# Substitutions in a minibinder against N-acetylglucosamine kinase

The target is an N-acetylglucosamine kinase from Pseudomonadota. The site is a largely helical surface where arginine and lysine side chains surround a patch of small and hydrophobic residues, next to a glycine-rich loop.

Target sequence: MSDAKENADLRLGIDLGGTKIAGIVLDGEARVCAERRVDTPENGYNATLEAIIDLVMALESDIGESGLRLGVGTPGSVLPATGRLRNANSQCLNGKTLGADLERALSREVRLANDADCLALSEARDGAAAEHRNVFGVILGTGVGGGLVIDKQLITGRNGLAGEWGHTCLPWPSSAEMRQPPRCWCGLDSCLEAWISGPGMTADHVRRGGYDIPARDIVERAEAGERLAGATLKVWLQRVARAMAMIVNILDPDVIVVGGGLSQIRWLYSEVPKIWAQHAFADHIDTPLIAAAHGDASGVRGAARLWPLETEPT

Starting binder sequence: MRRRTREDAAKLEPAFSALLEEWFRKNGIDPDADDDPEGQFRALLQLTEDEIDELIDEAAENQQ

Structure prediction before any mutation:
Amino acid sequence: MSDAKENADLRLGIDLGGTKIAGIVLDGEARVCAERRVDTPENGYNATLEAIIDLVMALESDIGESGLRLGVGTPGSVLPATGRLRNANSQCLNGKTLGADLERALSREVRLANDADCLALSEARDGAAAEHRNVFGVILGTGVGGGLVIDKQLITGRNGLAGEWGHTCLPWPSSAEMRQPPRCWCGLDSCLEAWISGPGMTADHVRRGGYDIPARDIVERAEAGERLAGATLKVWLQRVARAMAMIVNILDPDVIVVGGGLSQIRWLYSEVPKIWAQHAFADHIDTPLIAAAHGDASGVRGAARLWPLETEPT
Amino acid sequence: MRRRTREDAAKLEPAFSALLEEWFRKNGIDPDADDDPEGQFRALLQLTEDEIDELIDEAAENQQ
């Protein structure tokens, strides 16, 4: 049976993914007390809501506790004015009041944040950026996400849009990039997500004359010496660098931390800083670009951290 | 934007490779030096985006 003081420091996080729902309980030293993972239901919002509720209760049962503070990382973002989710790739979530529905079902206050926000917070609190106050977290994977932590506090923005950098245009475009920019699913042309996501890399490879293959295969072929794949990877690195130079010029963070499947591309860390220096508004840039420390667990750990410890800044 | 067939892509790769080899030769670059398994990619890092696009466009035109 736990000391009541120790229970006050326990935090429960849920990461609501497209294929998996992950849950974690962290203590006051960010140690993992429990964790579980289930498949995301395919049969709609109510099934997903019940899966989250069941997962919360199972995790609490695992550690003999109840009523833990709950944070949830979601795809998309919550509009503060209505409490409704929007822009989730899981269509059943869009328009729903997930926070209110969970609060009703679990009889507790629930905090929500976007998956990139959760990554940035996790890495800033006890991950790769723990020694830094101002952190920009980047997800490069199926999409392009961004999360912003200033003075150790997650910044959500007036409209819940802080860090939605993936839906800004590719800066300093080449002549080819200006002639026929890709259409983003959001309805705009030339969004970073349409260029530098995994699907964006694949689409660029196909436009360049290559095979329609996943981004990870393009990277492997480039590293093995295949010339079209090499061209695709090289141009992708240049686009990432221009995109991140905008972060440096606007926010000038202490560090940029990268998660998502494409964060494993080692050339990001060696080549992007060389290129972004050419686009920064300064003679010298020493901003670190580093990989997330918590890997696949960064999002669910960040969800747990949406409720700070009593000794942490709010 | 036309999605390339497997046959179209198979033809483009060697045409682009031939133009790249000529570019490397003109610029004094040996991508196979030092038996580096990543030497081809490191050599590509030396071209600009415009140079790569120009070579790919030329390779595609040579197949018409």

The binder has 64 residues and three helices, so every residue numbered above 64 here belongs to the target. All structures and effects come from computational prediction, and none is measured. Each step modifies the baseline, meaning the best design so far, and its substitutions are carried forward only where stated.

## Helix 1 and the surface around Arg227

Step 1 changes Arg6 to Ser, Glu13 to Tyr and Glu38 to Phe. Arg6 rests on target Tyr211, Glu13 hydrogen-bonds to the backbone of Arg227 and Leu228, and Glu38 forms a salt bridge with Arg266. The calculation disfavors the combination and gives no reliable binding mode. Losing the glutamates' polar contacts may outweigh any relief of repulsion between Glu13 and target Glu226, although the three effects cannot be separated.

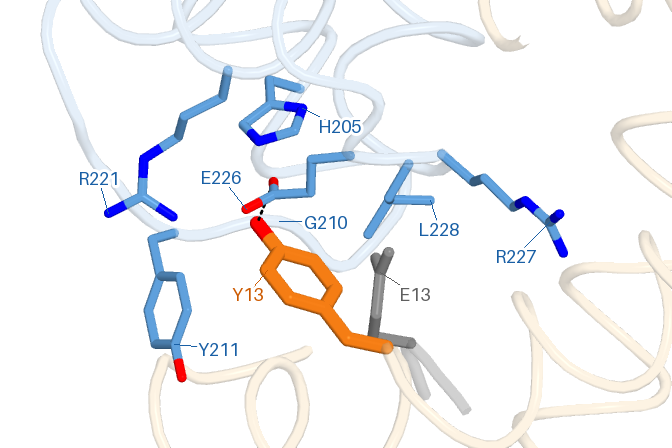
Glu13 to Tyr, with the old side chain gray, the new one orange and target residues, including Glu226, Arg227 and Leu228, blue. These views use one predicted model apiece and draw its polar contacts as dashes; the description keeps to bonds found in a majority of the models.

Step 2 replaces Ser17, which only grazes target Arg227, with Ala. This substitution is favored and enters the baseline. Ala17 now sits against Arg227, as does binder Gln40. Alanine probably suits the aliphatic stem of the arginine better than serine does, and it may also stabilize helix 1.

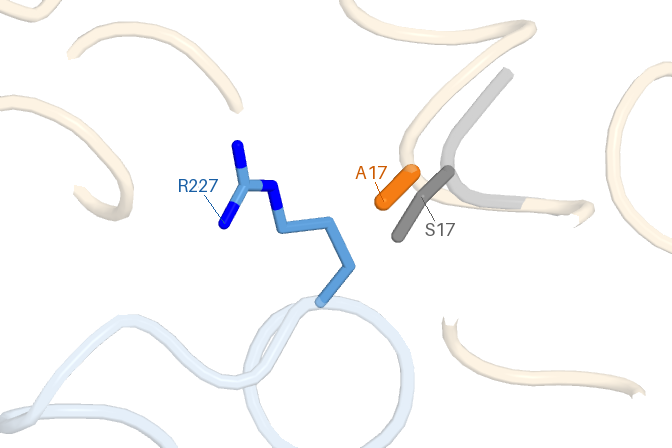
Ser17 to Ala beside target Arg227.

## Helix 2 over Gly230 and Ala231

Step 3 changes Leu44 to Tyr. The leucine lies against target Arg227, Gly230, Ala231 and Lys234. Tyrosine is strongly disfavored, and the binder can no longer be placed with confidence. Glycine and alanine let a partner helix approach closely, which may leave too little room for an aromatic ring.

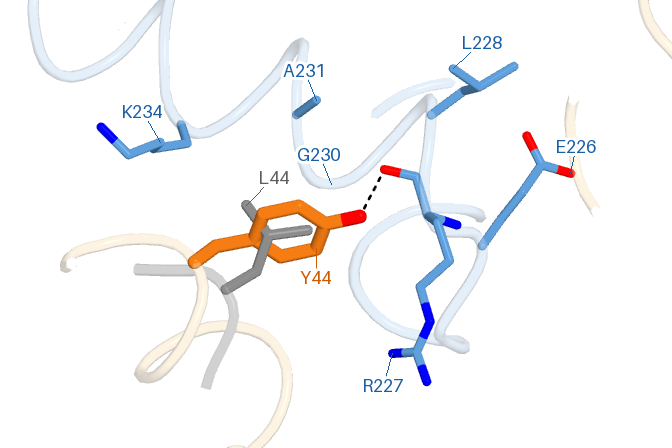
Leu44 to Tyr with target Arg227, Gly230, Ala231 and Lys234.

Step 4 pairs Leu44 to His with Ile52 to Ala. Ile52, on helix 3, shares target Ala231 and Lys234 with Leu44. The calculation strongly disfavors the pair, leaving the arrangement of the complex uncertain. A polar ring and a shortened side chain could each reduce hydrophobic coverage of this patch.

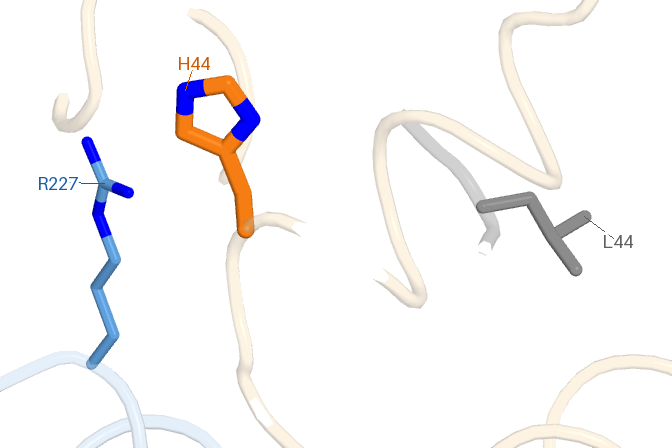
Leu44 to His near target Arg227, with the old binder superposed on the new pose.

In step 5, Glu13 to Gln accompanies Leu44 to Trp. Glu13 bonds to the target backbone at Arg227 and Leu228, while Leu44 covers Gly230 and Ala231. The variant is strongly disfavored and has no dependable pose. Crowding by the indole would agree with the tyrosine result, but Gln13 may contribute.

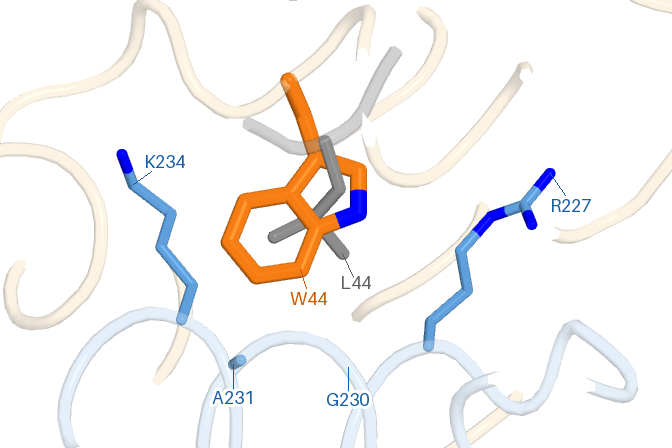
Leu44 to Trp with target Arg227, Gly230, Ala231 and Lys234.

## The Arg208 flank and the central patch

Step 6 changes Ile56 to Asp and Ala60 to Lys. Ile56 touches target Arg208 and Leu228, whereas Ala60 has no persistent partner. The calculation favors the pair, and both join the baseline. Asp56 forms a salt bridge with Arg208, and Lys60 lies along that arginine while hydrogen-bonding to the backbone of Arg207. These polar contacts plausibly compensate for lost packing on Leu228, though neither substitution can be credited alone.

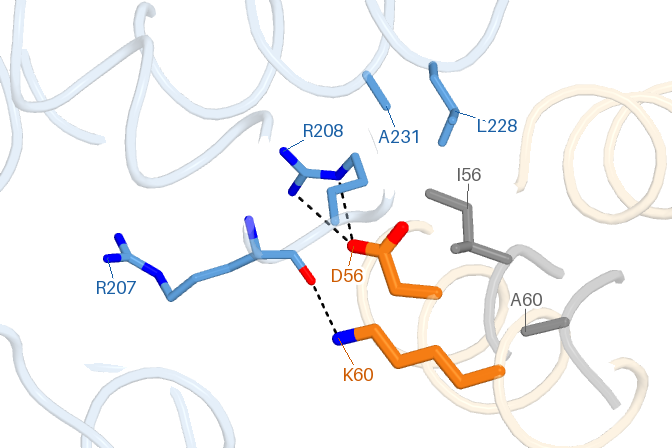
Ile56 to Asp and Ala60 to Lys with target Arg207, Arg208 and Leu228.

Step 7 combines Ala9 to Ile, Leu20 to Gln and Leu44 to Ile. Ala9 lightly contacts target Gly210, Tyr211 and Arg221, Leu20 leans on Arg227, and Leu44 covers Gly230, Ala231 and Lys234. This set is strongly disfavored, with no trustworthy placement of the binder. Beta-branched side chains may fit these helical positions poorly, and glutamine offers Arg227 less nonpolar surface than leucine.

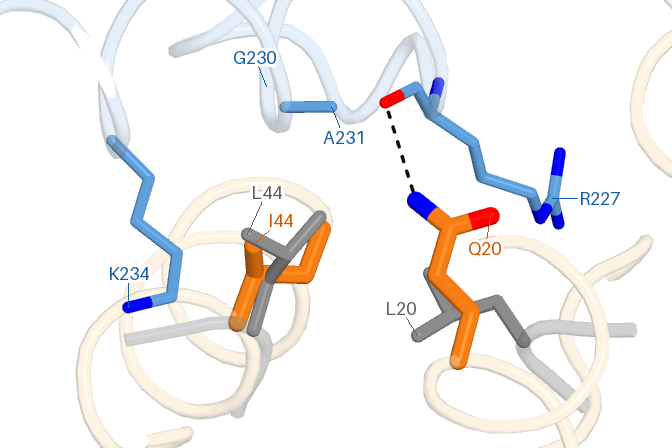
Leu44 to Ile and Leu20 to Gln with target Arg227, Gly230, Ala231 and Lys234.

Step 8 introduces Phe16 to His, Glu38 to Met and Leu45 to Lys. Phe16 contacts target Arg227, Leu228 and Ala231, Glu38 pairs with Arg266, and Leu45 meets Lys234, Trp267 and Glu271. The calculation strongly disfavors the variant and settles on no clear complex. Possible causes include a more polar center, loss of the salt bridge and a new positive charge beside Lys234.

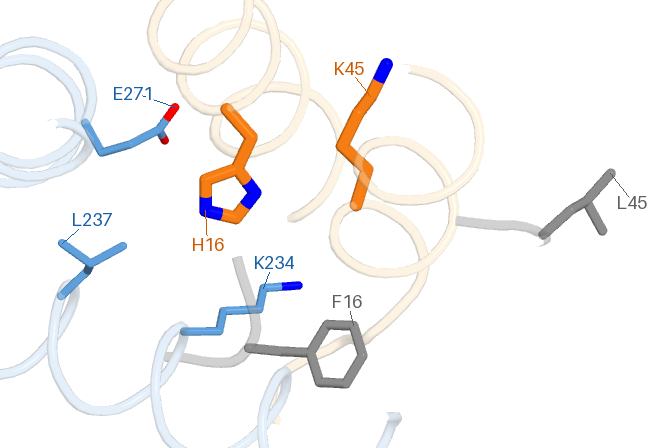
Phe16 to His and Leu45 to Lys with target Lys234, Leu237 and Glu271, the old binder overlaid on the new pose.

Step 9 changes Asp56 to Gln, at the salt bridge with target Arg208. The substitution is disfavored. Gln56 hydrogen-bonds to both the side chain and the backbone of Arg208, and binder Leu12 regains contact with Leu228. A polar residue here therefore seems to benefit more from a complementary charge than from neutral hydrogen bonds.

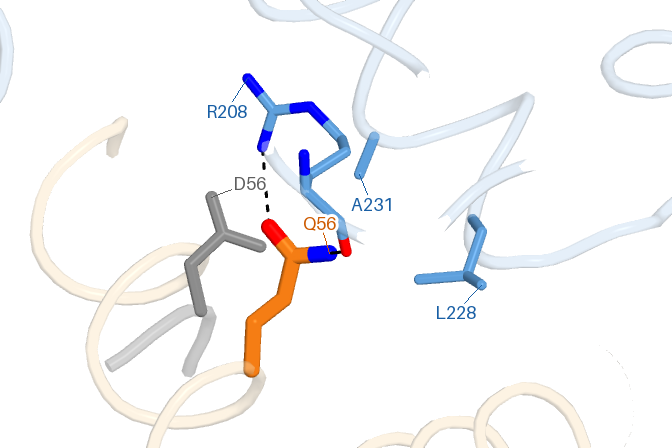
Asp56 to Gln with target Arg208, Leu228 and Ala231.

Step 10 comprises Leu12 to Ser, Phe16 to Gln and Phe41 to Trp. Leu12 sits on target Gly209, Phe16 on Arg227, Leu228 and Ala231, and Phe41 among Ala222, Gly230, Leu233, Lys234 and Trp267. Together they are strongly disfavored, and the predicted pose is unreliable. Helix 1 loses hydrophobic surface while tryptophan may overfill the space around position 41, and either could account for the result.

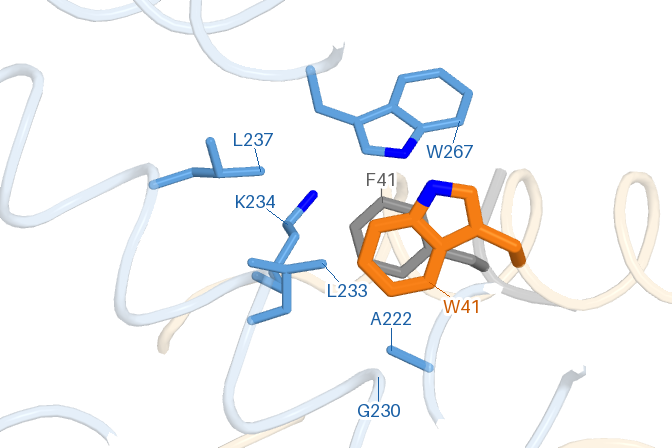
Phe41 to Trp with target Ala222, Gly230, Leu233, Lys234, Leu237 and Trp267.

## Helix 1 from the Tyr211 loop to Leu228

Step 11 changes Ala10 to Tyr. The alanine makes only glancing contact with target Gly209 through Tyr211, Glu226 and Leu228. The calculation strongly disfavors the substitution. Tyr10 nevertheless hydrogen-bonds to His205 and Arg221 and rests on Gly210 and Tyr211, while binder Lys60 loses its packing against Arg208. These contacts do not explain so large a penalty.

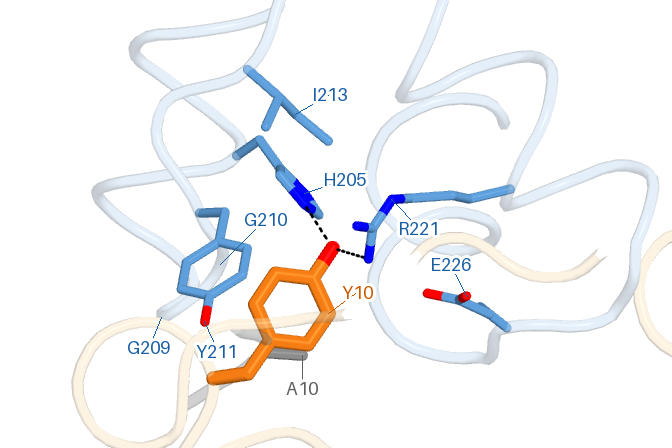
Ala10 to Tyr with target His205, Gly210, Tyr211 and Arg221.

Step 12 brings together Phe16 to Arg, Glu49 to Val and Asp57 to Glu. Phe16 covers target Arg227, Leu228 and Ala231, Glu49 touches Gln238, and Asp57 forms a salt bridge with Arg179. The combination is strongly disfavored, and no well-defined complex emerges. Replacing a central aromatic ring with a positive charge near Arg227 is a likely cause, although it is not tested alone.

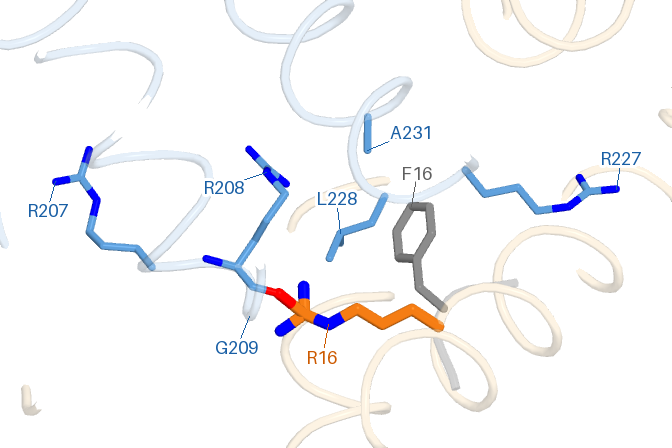
Phe16 to Arg with target Arg208, Arg227, Leu228 and Ala231.

Step 13 changes Ala9 to Ile, Ala10 to Asp and Lys60 to Phe. Both alanines skim the target loop at Gly210 and Tyr211, and Lys60 engages Arg207 and Arg208. The calculation disfavors this set. Ile9 finds no lasting partner, Asp10 just reaches Tyr211, and Phe60 lies against Arg179. Binder Glu13 loses its hydrogen bonds to the backbone of Arg227 and Leu228, which suggests that helix 1 shifts.

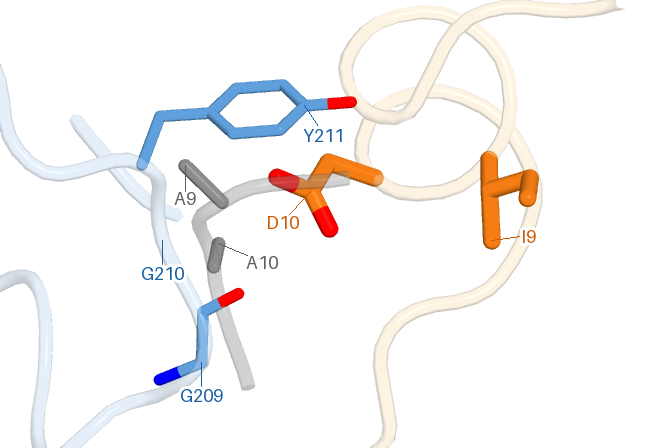
Ala9 to Ile and Ala10 to Asp by target Gly209, Gly210 and Tyr211, with the old binder superposed on the new pose.

Step 14 isolates Ala9 to Ile, where alanine brushes target Gly210, Tyr211 and Arg221. On its own the substitution is strongly disfavored, and the binder's position becomes uncertain. A bulkier, branched residue probably sits poorly against the loop, and it could be enough to explain step 7. The milder penalty in step 13 indicates that its cost depends on the accompanying substitutions.

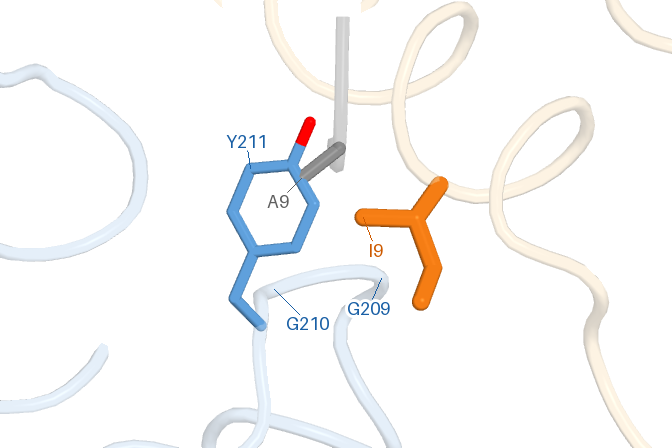
Ala9 to Ile by target Gly209, Gly210 and Tyr211, with the old binder overlaid on the new pose.

## Helix 3 and the rim of the interface

Step 15 changes Asp53 to Tyr. In the baseline, the aspartate has only marginal contact with target Ser174 and Ala176. The calculation is essentially indifferent, so Asp53 stays. Tyr53 spreads over Ser174, Ala176, Glu177 and Val235 and hydrogen-bonds to Glu177 and Arg239, while binder Lys60 stops packing against Arg208. The added peripheral contacts apparently bring no net benefit.

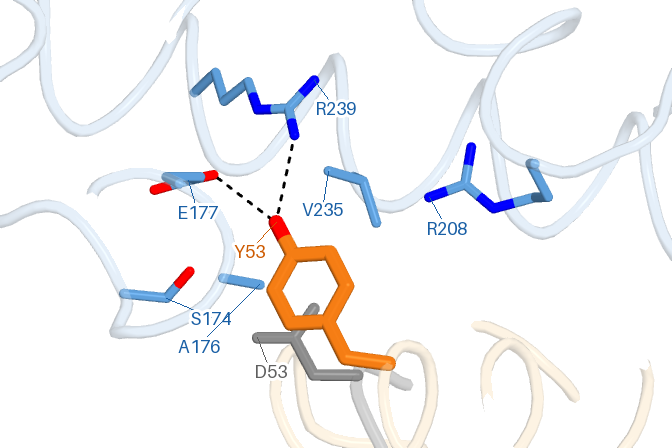
Asp53 to Tyr with target Ser174, Ala176, Glu177, Val235 and Arg239.

Step 16 combines Arg6 to Pro, Lys11 to Arg and Lys60 to Phe. Arg6 has no consistent contact in this baseline, Lys11 makes a main-chain hydrogen bond with target Gly209, and Lys60 meets Arg207 and Arg208. The variant is strongly disfavored. Pro6 rests on Tyr211, but Arg11 and Phe60 have no stable partners, and binder Glu13, Ala17 and Leu44 each give up central contacts. New contacts from binder Arg3 and Arg4 suggest a shift that engages the N-terminus at the expense of the center.

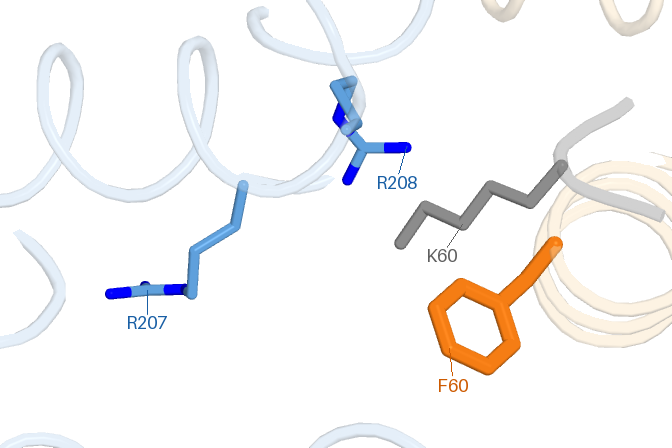
Lys60 to Phe with target Arg207 and Arg208.

Step 17 changes Glu49 to Pro, Asp50 to Leu and Asp56 to Leu. Glu49 touches target Gln238, Asp50 has no regular partner, and Asp56 pairs with Arg208. The calculation favors the combination, which becomes the baseline. Pro49 keeps the Gln238 contact, Leu50 remains without a steady partner, and Leu56 lies against both Arg208 and Leu228. Binder Asp53 takes over the salt bridge to Arg208, and Leu12 returns to Leu228. Lys60 loses its Arg207 bond and its packing on Arg208, and Phe41 parts from Lys234. Covering Leu228 while keeping an acid at Arg208 may explain the gain, and proline may suit the start of helix 3, but the contributions are not separated.

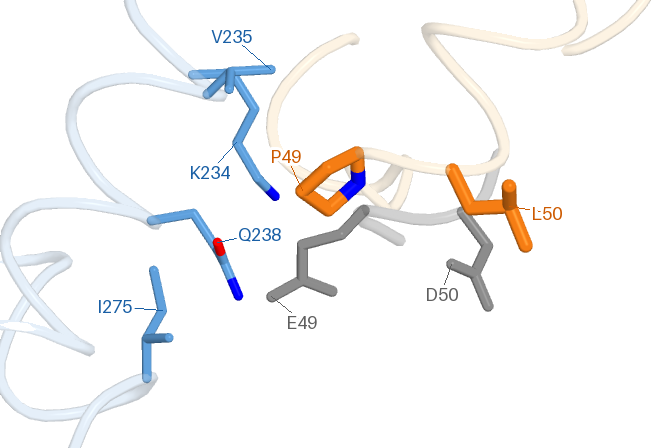
Glu49 to Pro and Asp50 to Leu with target Lys234, Val235, Gln238 and Ile275.

## The interface as a whole

The design from step 17 is the best overall. It is strongly favored over the start, and its interface is predicted with confidence. It carries Ser17 to Ala, Glu49 to Pro, Asp50 to Leu, Ile56 to Leu and Ala60 to Lys.

Final binder sequence: MRRRTREDAAKLEPAFAALLEEWFRKNGIDPDADDDPEGQFRALLQLTPLEIDELLDEAKENQQ

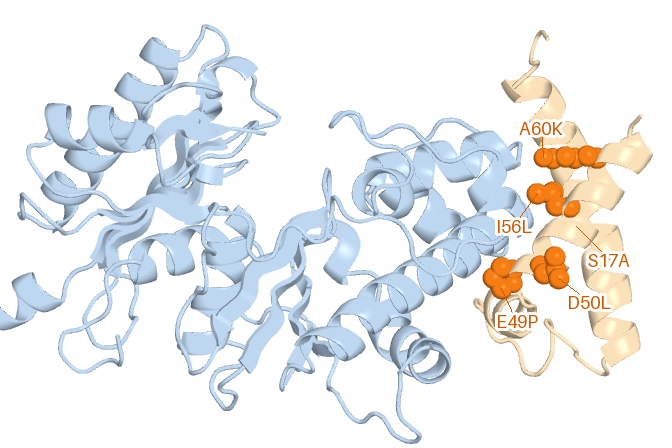
The final complex, with the target pale blue, the binder pale orange and side chains that differ from the start as orange spheres.

The predictions favor a closely fitted hydrophobic center. Binder Phe16, Leu44 and Ile52 cover the target helix around Gly230 and Ala231, while Phe41 and Leu45 extend the patch to Trp267. The evidence is most direct for Leu44, since the others change only in combination. Along helix 1, the preference is for alanine at positions 9 and 10 beside the Tyr211 loop, and at position 17, which joins Leu20 against Arg227.

Around this center, the favored design keeps Glu13 bonded to the backbone of Arg227 and Leu228, and it pairs acids with target arginines: Glu21 with Arg227, Glu38 with Arg266 and Asp53 with Arg208. Position 56 accommodates either aspartate paired with Arg208 or leucine on Leu228 when Asp53 supplies the charge. The calculation disfavors rings at position 44, added bulk at positions 9 and 10, and combinations that make position 16 polar or put phenylalanine at position 60. Extra contacts at the rim do not by themselves improve predicted binding.